# Designing an antibody Fv against a CENP-V/GFA protein

The target is the CENP-V/GFA domain-containing protein from Hortaea werneckii.

Target sequence: MDLKMHATCHCSAITITAKPPTRRMLECQCSVCYRYGAIWAYYPLDEIAIAKKDGIDTRTYAWSKKNIEFHACGNCHCLMYWYPTDPERIKKMAINARMVVEREDLEGVEIFKEGK

Starting Fv, numbered sequentially along each chain: VH: QVQLPESGPRLVKPSETLSLTCSVSGESISRKSVSWTWIRQHPGKGLEWIGNIDSSGKTDYSPSLKTRLTISIDTSKNQFYLRLNSATAADTAVYYCARMGGIKIINGKDASTIDVWGQGTTVTVSS VL: DIVMTQSPLSLPVTPGEPASISCRSSQSLLQGNGINYLDWYLQKPGQSPQLLIYLAFTRASGVPDRFSGSGSGTYFTLKISRVEAEDVGVYYCMQTLQSPRTFGQGTKVEIK

Predicted starting complex, target first:
Amino acid sequence: MDLKMHATCHCSAITITAKPPTRRMLECQCSVCYRYGAIWAYYPLDEIAIAKKDGIDTRTYAWSKKNIEFHACGNCHCLMYWYPTDPERIKKMAINARMVVEREDLEGVEIFKEGK
Amino acid sequence: QVQLPESGPRLVKPSETLSLTCSVSGESISRKSVSWTWIRQHPGKGLEWIGNIDSSGKTDYSPSLKTRLTISIDTSKNQFYLRLNSATAADTAVYYCARMGGIKIINGKDASTIDVWGQGTTVTVSS
Amino acid sequence: DIVMTQSPLSLPVTPGEPASISCRSSQSLLQGNGINYLDWYLQKPGQSPQLLIYLAFTRASGVPDRFSGSGSGTYFTLKISRVEAEDVGVYYCMQTLQSPRTFGQGTKVEIK
């Protein structure tokens, strides 16, 4: 059986497809991630697909050294993922696990906290 | 709210041209992320895709109909049209206009889906 | 052309019970990105079709979560976890991978 995990924003305009995470997830405690309440599942850039319906795009926020952009749905404002500003240099991204549709896809996956 | 009323004659004689208009309200027909489509449903049967047109006028037609088929768009009137030449009784159906909503795919081929349908208009081809 | 075959063609249901409809394609609708180019529609009696599910699993706006889509490649399933009276009508799958877009023949769901 081919296992697939789907994450969506609340309005369903932005959808991400990836395999269920095999590594523990990060609840980052830095000032921006703490405010988002995000739980990050990390993936290589080529192991995910992102679908954007109805001409809706993400709105982005980059902070500090601006190595990554945080992407929220442009319609319903759900924080979906972060993505590198330079994908030739940084080859990974993260999906916000709070957006995963079937919570059993996260069963048994450890969440760890890091940062201040 | 997007609405797609169809209009045109309900009765068409054999060999004549079947002509329908779809009037788009609630958004601009020129929106680049969508295209516009015609679909029909024969009596007691399922759905058949007829063809698409985008805001630039680029068309894609069902091979079974394309020798008789013209789909056109008038962005100034916010309308698109169906013309099916040389009508026969086999063209009797309910005709729907619809919006084909675009889906941008990162790491893949872009997709589309029929996300808004008109109410449908019945066209009968009979002597 | 990609041929879409639905089963069953007629599905009598009892309100409150689950229901399942299958759709098979003559060639794979799965692309290398993991996306399946398949949509589901419901045509309620006397109404136009409405989109239920796109890209095999994503519910359209306003569609209740009792509807779910699954499957990959050449075999897809639409499930209704608890059928309600308003769910009667004809269900269609459609492939959107290539032109011409093609529909299944429909599954009529009705209360027995």

All structures and binding effects here are computed, not measured, and may be mistaken.

## 1. Light-chain Leu55

Problem: With the starting design as the reference, what happens on changing light-chain leucine 55 to valine?

Solution: The calculation strongly disfavors it. Leu55 only grazes target Ala51, yet the mutant cannot be placed reliably on the target. So faint a contact does not explain the loss.

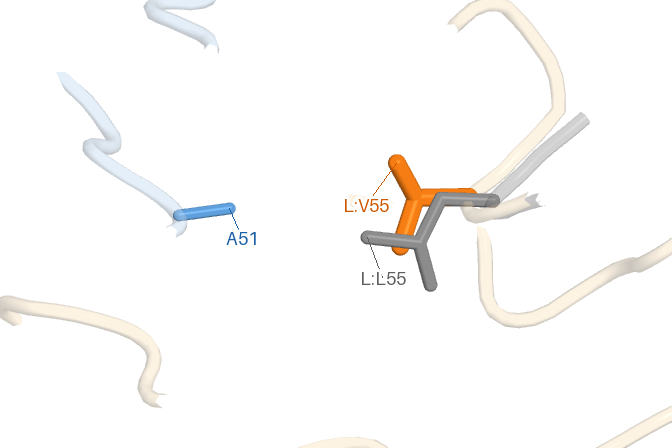
Light-chain leucine 55 (gray) to valine (orange), with target Ala51 in blue. Each close-up shows one of several predicted models, with close polar atoms joined by dashes; some don't hold up in repeat predictions, and the text doesn't count them.

## 2. Heavy-chain Thr113

Problem: Does changing heavy-chain threonine 113 to aspartate matter?

Solution: Predicted affinity is about the same, so the reference stays. A marginal contact with target Lys53 becomes a salt bridge, whose benefit may be offset by stripping water from the charges.

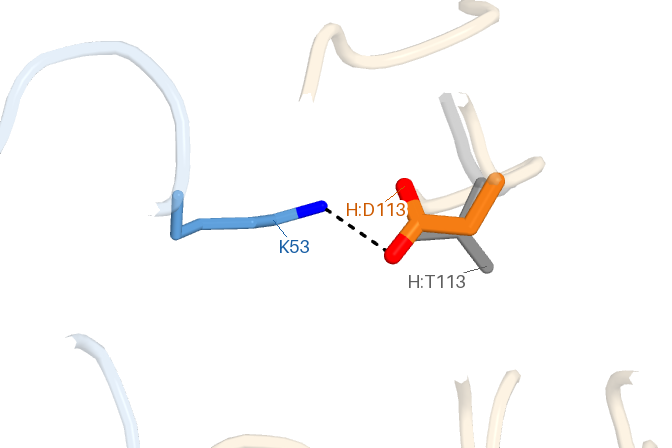
Heavy-chain threonine 113 to aspartate, beside target Lys53.

## 3. Heavy-chain Gly101

Problem: How does heavy-chain glycine 101 to arginine fare?

Solution: It underperforms badly in silico and is dropped. Gly101, in CDR-H3, lightly touches target Asp54; with arginine, no dependable binding arrangement emerges. Despite the nearby negative charge, the loop may need glycine's small size or flexibility.

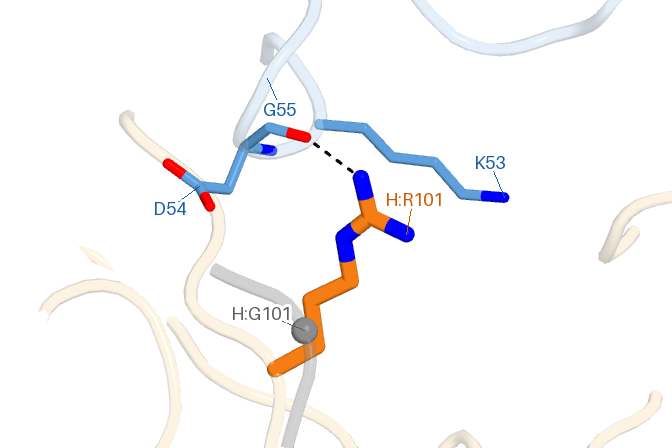
Heavy-chain glycine 101 to arginine, with target Lys53, Asp54 and Gly55.

## 4. Heavy-chain Ile103

Problem: What follows from changing heavy-chain isoleucine 103 to glutamine?

Solution: Predicted affinity is far lower, and isoleucine stays. Ile103 rests against target Ala51 and Lys53, whereas the mutant's placement is uncertain. A polar amide probably suits alanine's methyl group and lysine's hydrocarbon stem poorly.

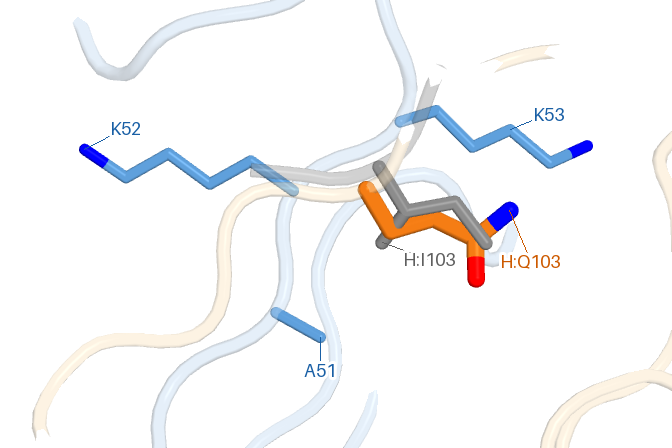
Heavy-chain isoleucine 103 to glutamine, with target Ala51, Lys52 and Lys53.

## 5. Light-chain Thr58

Problem: What does light-chain threonine 58 to alanine do?

Solution: It is favored by the calculation and becomes the reference. Both residues merely brush target Ser12 and Thr15, but neighboring light-chain Phe57 gains contact with target Thr8. The smaller side chain may give that ring room to settle.

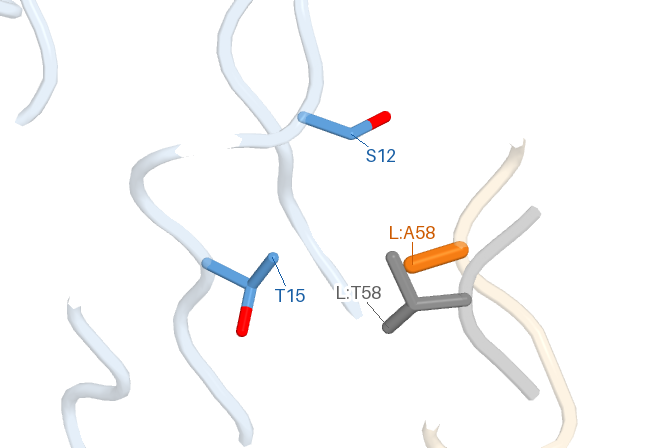
Light-chain threonine 58 to alanine, near target Ser12 and Thr15.

## 6. Heavy-chain Ile106

Problem: How does shortening heavy-chain isoleucine 106 to valine turn out?

Solution: The mutant underperforms in silico and is set aside. Both residues lie against target Ile50 and share a backbone hydrogen bond with it, so the contacts leave the difference unexplained.

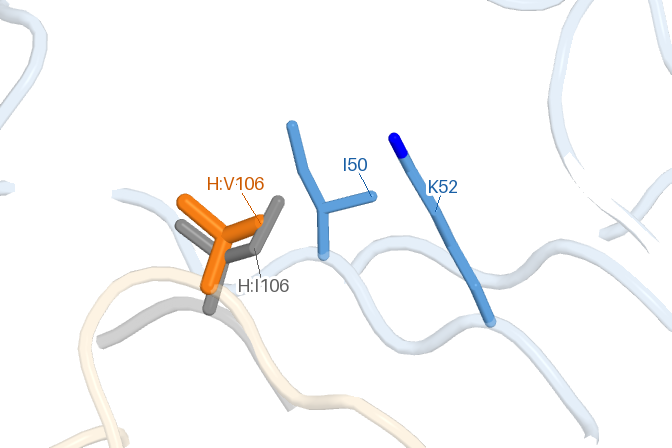
Heavy-chain isoleucine 106 to valine, with target Ile50 and Lys52.

## 7. Light-chain Gly34

Problem: What is the effect of light-chain glycine 34 to tyrosine?

Solution: Predicted affinity is higher, giving a new reference. This CDR-L1 glycine only skims target Lys4, His6 and Thr17. Tyrosine covers target Lys4, Thr17, Ala18, Glu47, Ile48 and Ala49 and hydrogen-bonds to the Glu47 backbone, while the light-chain Asn33 backbone gains a bond to Lys4. The broad ring likely exploits unused surface.

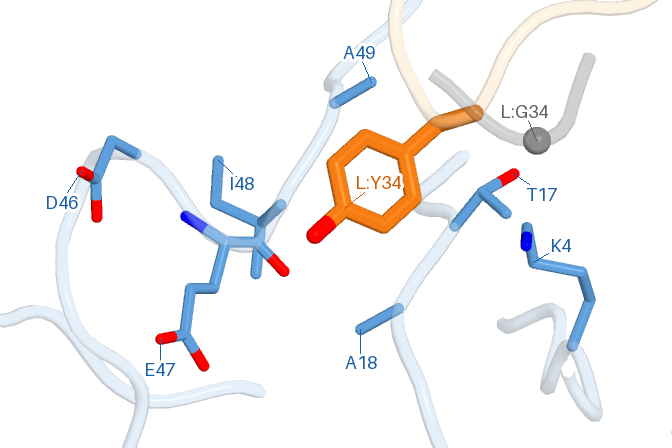
Light-chain glycine 34 to tyrosine, with target Lys4, Thr17, Ala18 and Asp46 through Ala49.

## 8. Light-chain Asn36

Problem: Does light-chain asparagine 36 to aspartate make a difference?

Solution: This mutant outperforms the reference in silico and replaces it. Asparagine has no stable target contact, but the similarly sized aspartate forms a salt bridge with target Lys4, the likely source of the gain. Lys4 also stops packing against light-chain Tyr34 and bonds to its backbone instead of that of light-chain Asn33.

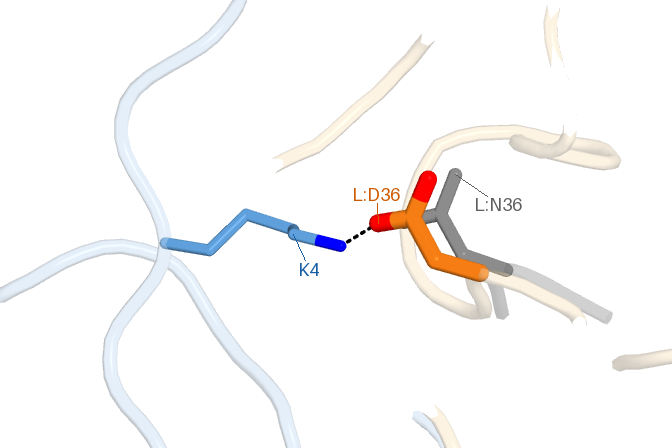
Light-chain asparagine 36 to aspartate, beside target Lys4.

## 9. Heavy-chain Thr113, light-chain Ile35 and Tyr54

Problem: What comes of combining heavy-chain threonine 113 to aspartate, light-chain isoleucine 35 to tyrosine and light-chain tyrosine 54 to arginine?

Solution: The calculation favors the combination, and all three substitutions enter the reference. Heavy-chain Asp113 again bridges to target Lys53. Where light-chain Ile35 touched only target Ala49, tyrosine lies across Thr17, Ala49 and Ala51, hydrogen-bonding to the Thr15 side chain and the backbones of Thr15, Ala49 and Ala51. Light-chain Arg54, in the framework, loses tyrosine's bond to the target Ser12 backbone and still leans on Lys53, bringing like charges together.

Elsewhere, heavy-chain Asn107 and light-chain Leu30 and Phe57 gain packing, heavy-chain Ile103 leaves target Lys53, and light-chain Tyr34 loses its Ala18 contact and Glu47 bond. Tyr35 is a plausible contributor, but this mutant cannot assign credit.

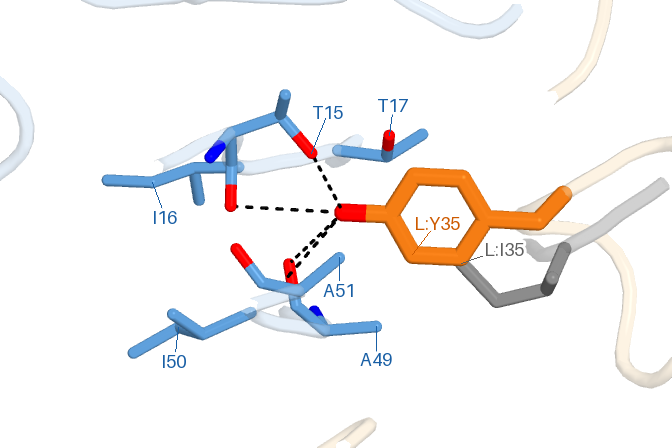
Light-chain isoleucine 35 to tyrosine, with target Thr15 through Thr17 and Ala49 through Ala51.

## 10. Heavy-chain Ile106

Problem: How does enlarging heavy-chain isoleucine 106 to tryptophan turn out?

Solution: The calculation has no clear preference, so isoleucine remains. The backbone bond to target Ile50 survives without the side-chain packing, and heavy-chain Asn107 shifts a bond from the target backbone at Leu45 to Asp46. Given the valine result, extra bulk seems better tolerated here than trimming.

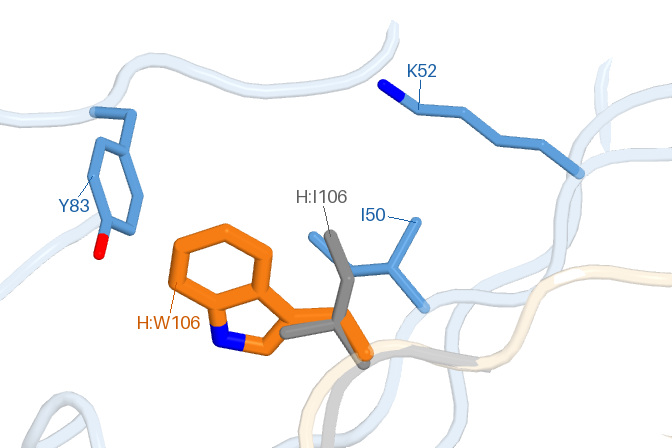
Heavy-chain isoleucine 106 to tryptophan, with target Ile50, Lys52 and Tyr83.

## 11. Heavy-chain Arg31

Problem: What does heavy-chain arginine 31 to lysine do?

Solution: Predicted affinity is essentially unchanged, and the reference stands. Either positive side chain forms a salt bridge with target Asp54, which probably makes them interchangeable, although surrounding contacts shift and heavy-chain Ser33 loses its bond to Asp54.

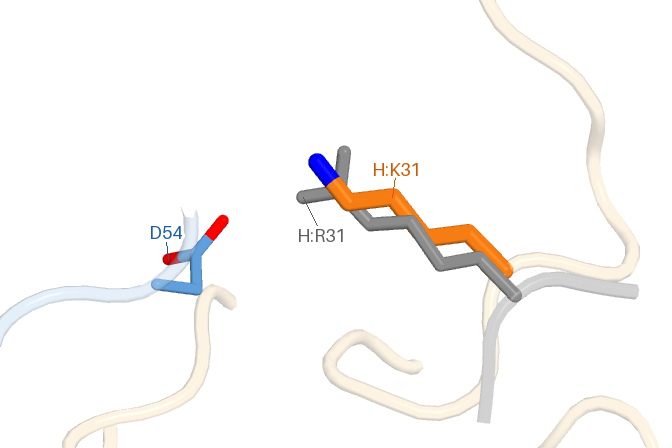
Heavy-chain arginine 31 to lysine, beside target Asp54.

## 12. Light-chain Tyr35

Problem: How does light-chain tyrosine 35 to asparagine fare?

Solution: It is disfavored by the calculation, so tyrosine stays. Asparagine scarcely reaches target Thr17 and Ala49 and loses the hydrogen bonds to Thr15, Ala49 and Ala51. Light-chain Tyr34 recovers some contacts, but spanning the two target strands appears to need tyrosine's length.

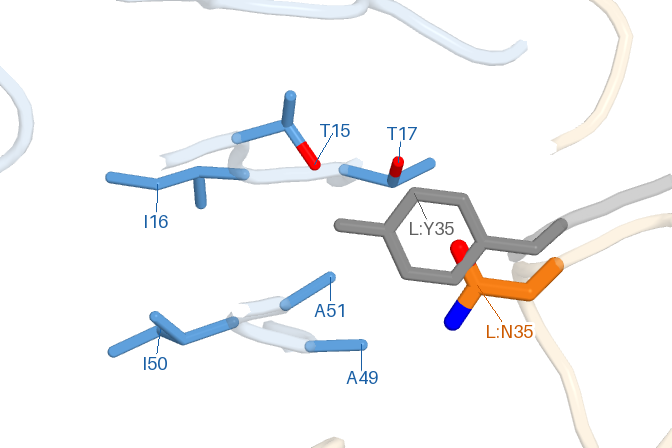
Light-chain tyrosine 35 to asparagine, with target Thr15, Thr17, Ala49 and Ala51.

## 13. Light-chain Tyr34

Problem: What happens on returning light-chain tyrosine 34 to glycine?

Solution: Predicted affinity is lower, and the reference holds. A backbone bond to target Lys4 replaces packing against Thr17, Glu47, Ile48 and Ala49. Target Ala49 also loses its bond to light-chain Tyr35 and its contact with heavy-chain Asn107, suggesting that the ring supports its neighbors.

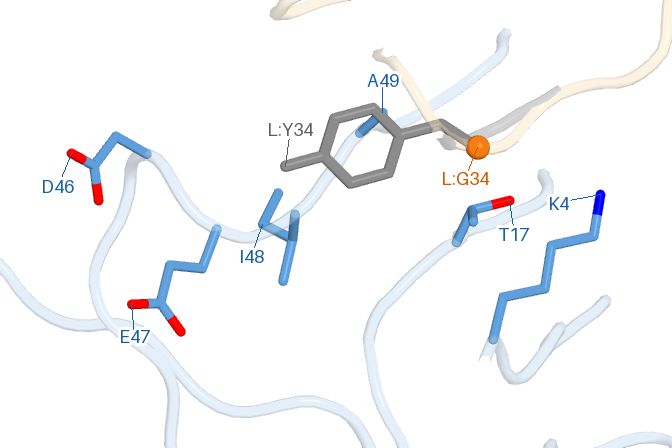
Light-chain tyrosine 34 to glycine, with target Lys4, Thr17 and Asp46 through Ala49.

## 14. Heavy-chain Ile105

Problem: What is the effect of heavy-chain isoleucine 105 to tryptophan?

Solution: The mutant underperforms by a wide margin in silico and is discarded. Isoleucine sits on target Ala51, whereas tryptophan moves to Ala49. Heavy-chain Asn107 loses its own Ala49 contact and its bond to the target Leu45 backbone, so the bulky ring may crowd the loop out of position.

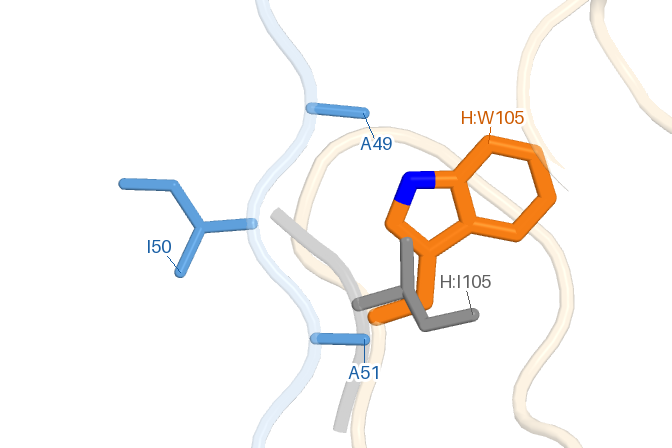
Heavy-chain isoleucine 105 to tryptophan, with target Ala49, Ile50 and Ala51.

## 15. Light-chain Phe57

Problem: Does light-chain phenylalanine 57 to serine matter?

Solution: The calculation disfavors it, and phenylalanine is kept. The ring nestles against target His6, Thr15 and Val101, while serine hardly reaches His6. A small polar residue presumably leaves this patch uncovered.

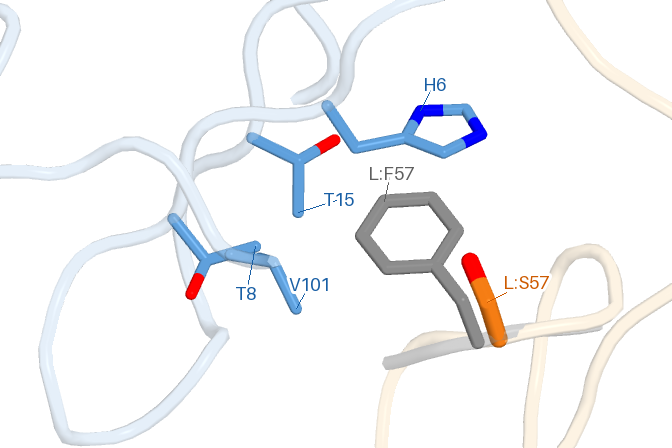
Light-chain phenylalanine 57 to serine, with target His6, Thr8, Thr15 and Val101.

## 16. Heavy-chain Asn107

Problem: What follows from changing heavy-chain asparagine 107 to tryptophan?

Solution: Predicted affinity is lower, so asparagine stays. It hydrogen-bonds to the target backbone at Leu45 and Ile48 and touches Ala49; tryptophan keeps no lasting contact, though light-chain Tyr35 gains one with target Ile50. A compact amide probably fits this exposed backbone better.

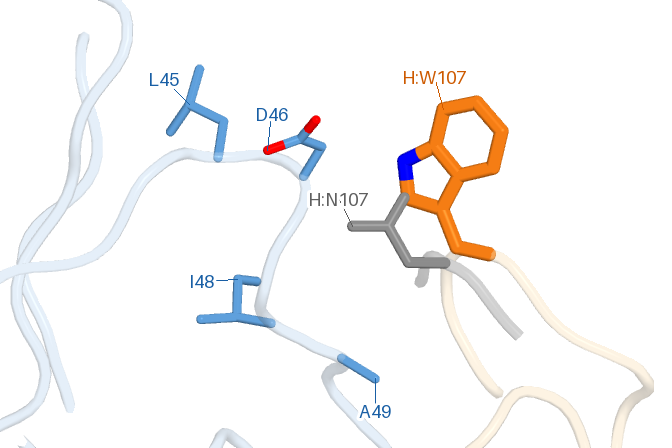
Heavy-chain asparagine 107 to tryptophan, with target Leu45, Asp46, Ile48 and Ala49.

## What the predictions favor

The best design is mutant 9, which far outperforms the start in silico. It carries heavy-chain Asp113 and light-chain Tyr34, Tyr35, Asp36, Arg54 and Ala58.

Final sequence: VH: QVQLPESGPRLVKPSETLSLTCSVSGESISRKSVSWTWIRQHPGKGLEWIGNIDSSGKTDYSPSLKTRLTISIDTSKNQFYLRLNSATAADTAVYYCARMGGIKIINGKDASDIDVWGQGTTVTVSS VL: DIVMTQSPLSLPVTPGEPASISCRSSQSLLQGNYYDYLDWYLQKPGQSPQLLIRLAFARASGVPDRFSGSGSGTYFTLKISRVEAEDVGVYYCMQTLQSPRTFGQGTKVEIK

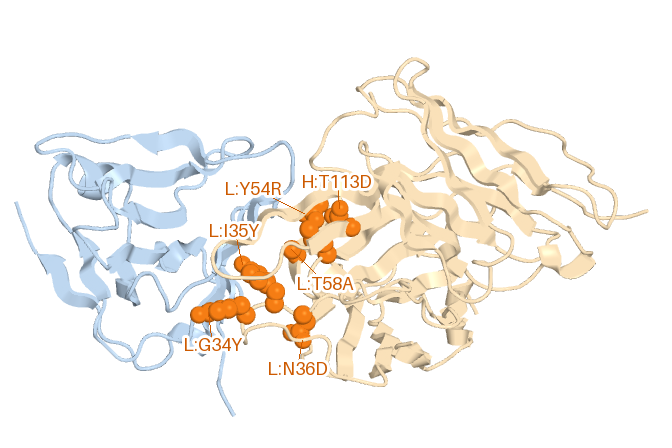
The final complex, with the target pale blue, the binder pale orange and substituted side chains as orange spheres.

In the heavy chain, the predictions favor a CDR-H3 whose backbone pairs with target Ile50, Lys52 and Asp54, with glycine at 101, isoleucine at 103 and 105, a large hydrophobic residue at 106 and a compact amide at 107. In the light chain, they favor tyrosines at 34 and 35 over target Thr17 and Ala49, and an aromatic ring at 57 beside a small residue at 58.

Among the charge pairs, light-chain Asp36 facing target Lys4 is favored, either arginine or lysine serves at heavy-chain 31 opposite target Asp54, and heavy-chain Asp113 alone is neutral. Light-chain Arg54 is never tested separately.

The calculations argue against removing the light-chain rings at 34, 35 and 57, shortening light-chain Leu55 or heavy-chain Ile106, making heavy-chain 103 polar, or adding bulk at heavy-chain 101, 105 or 107.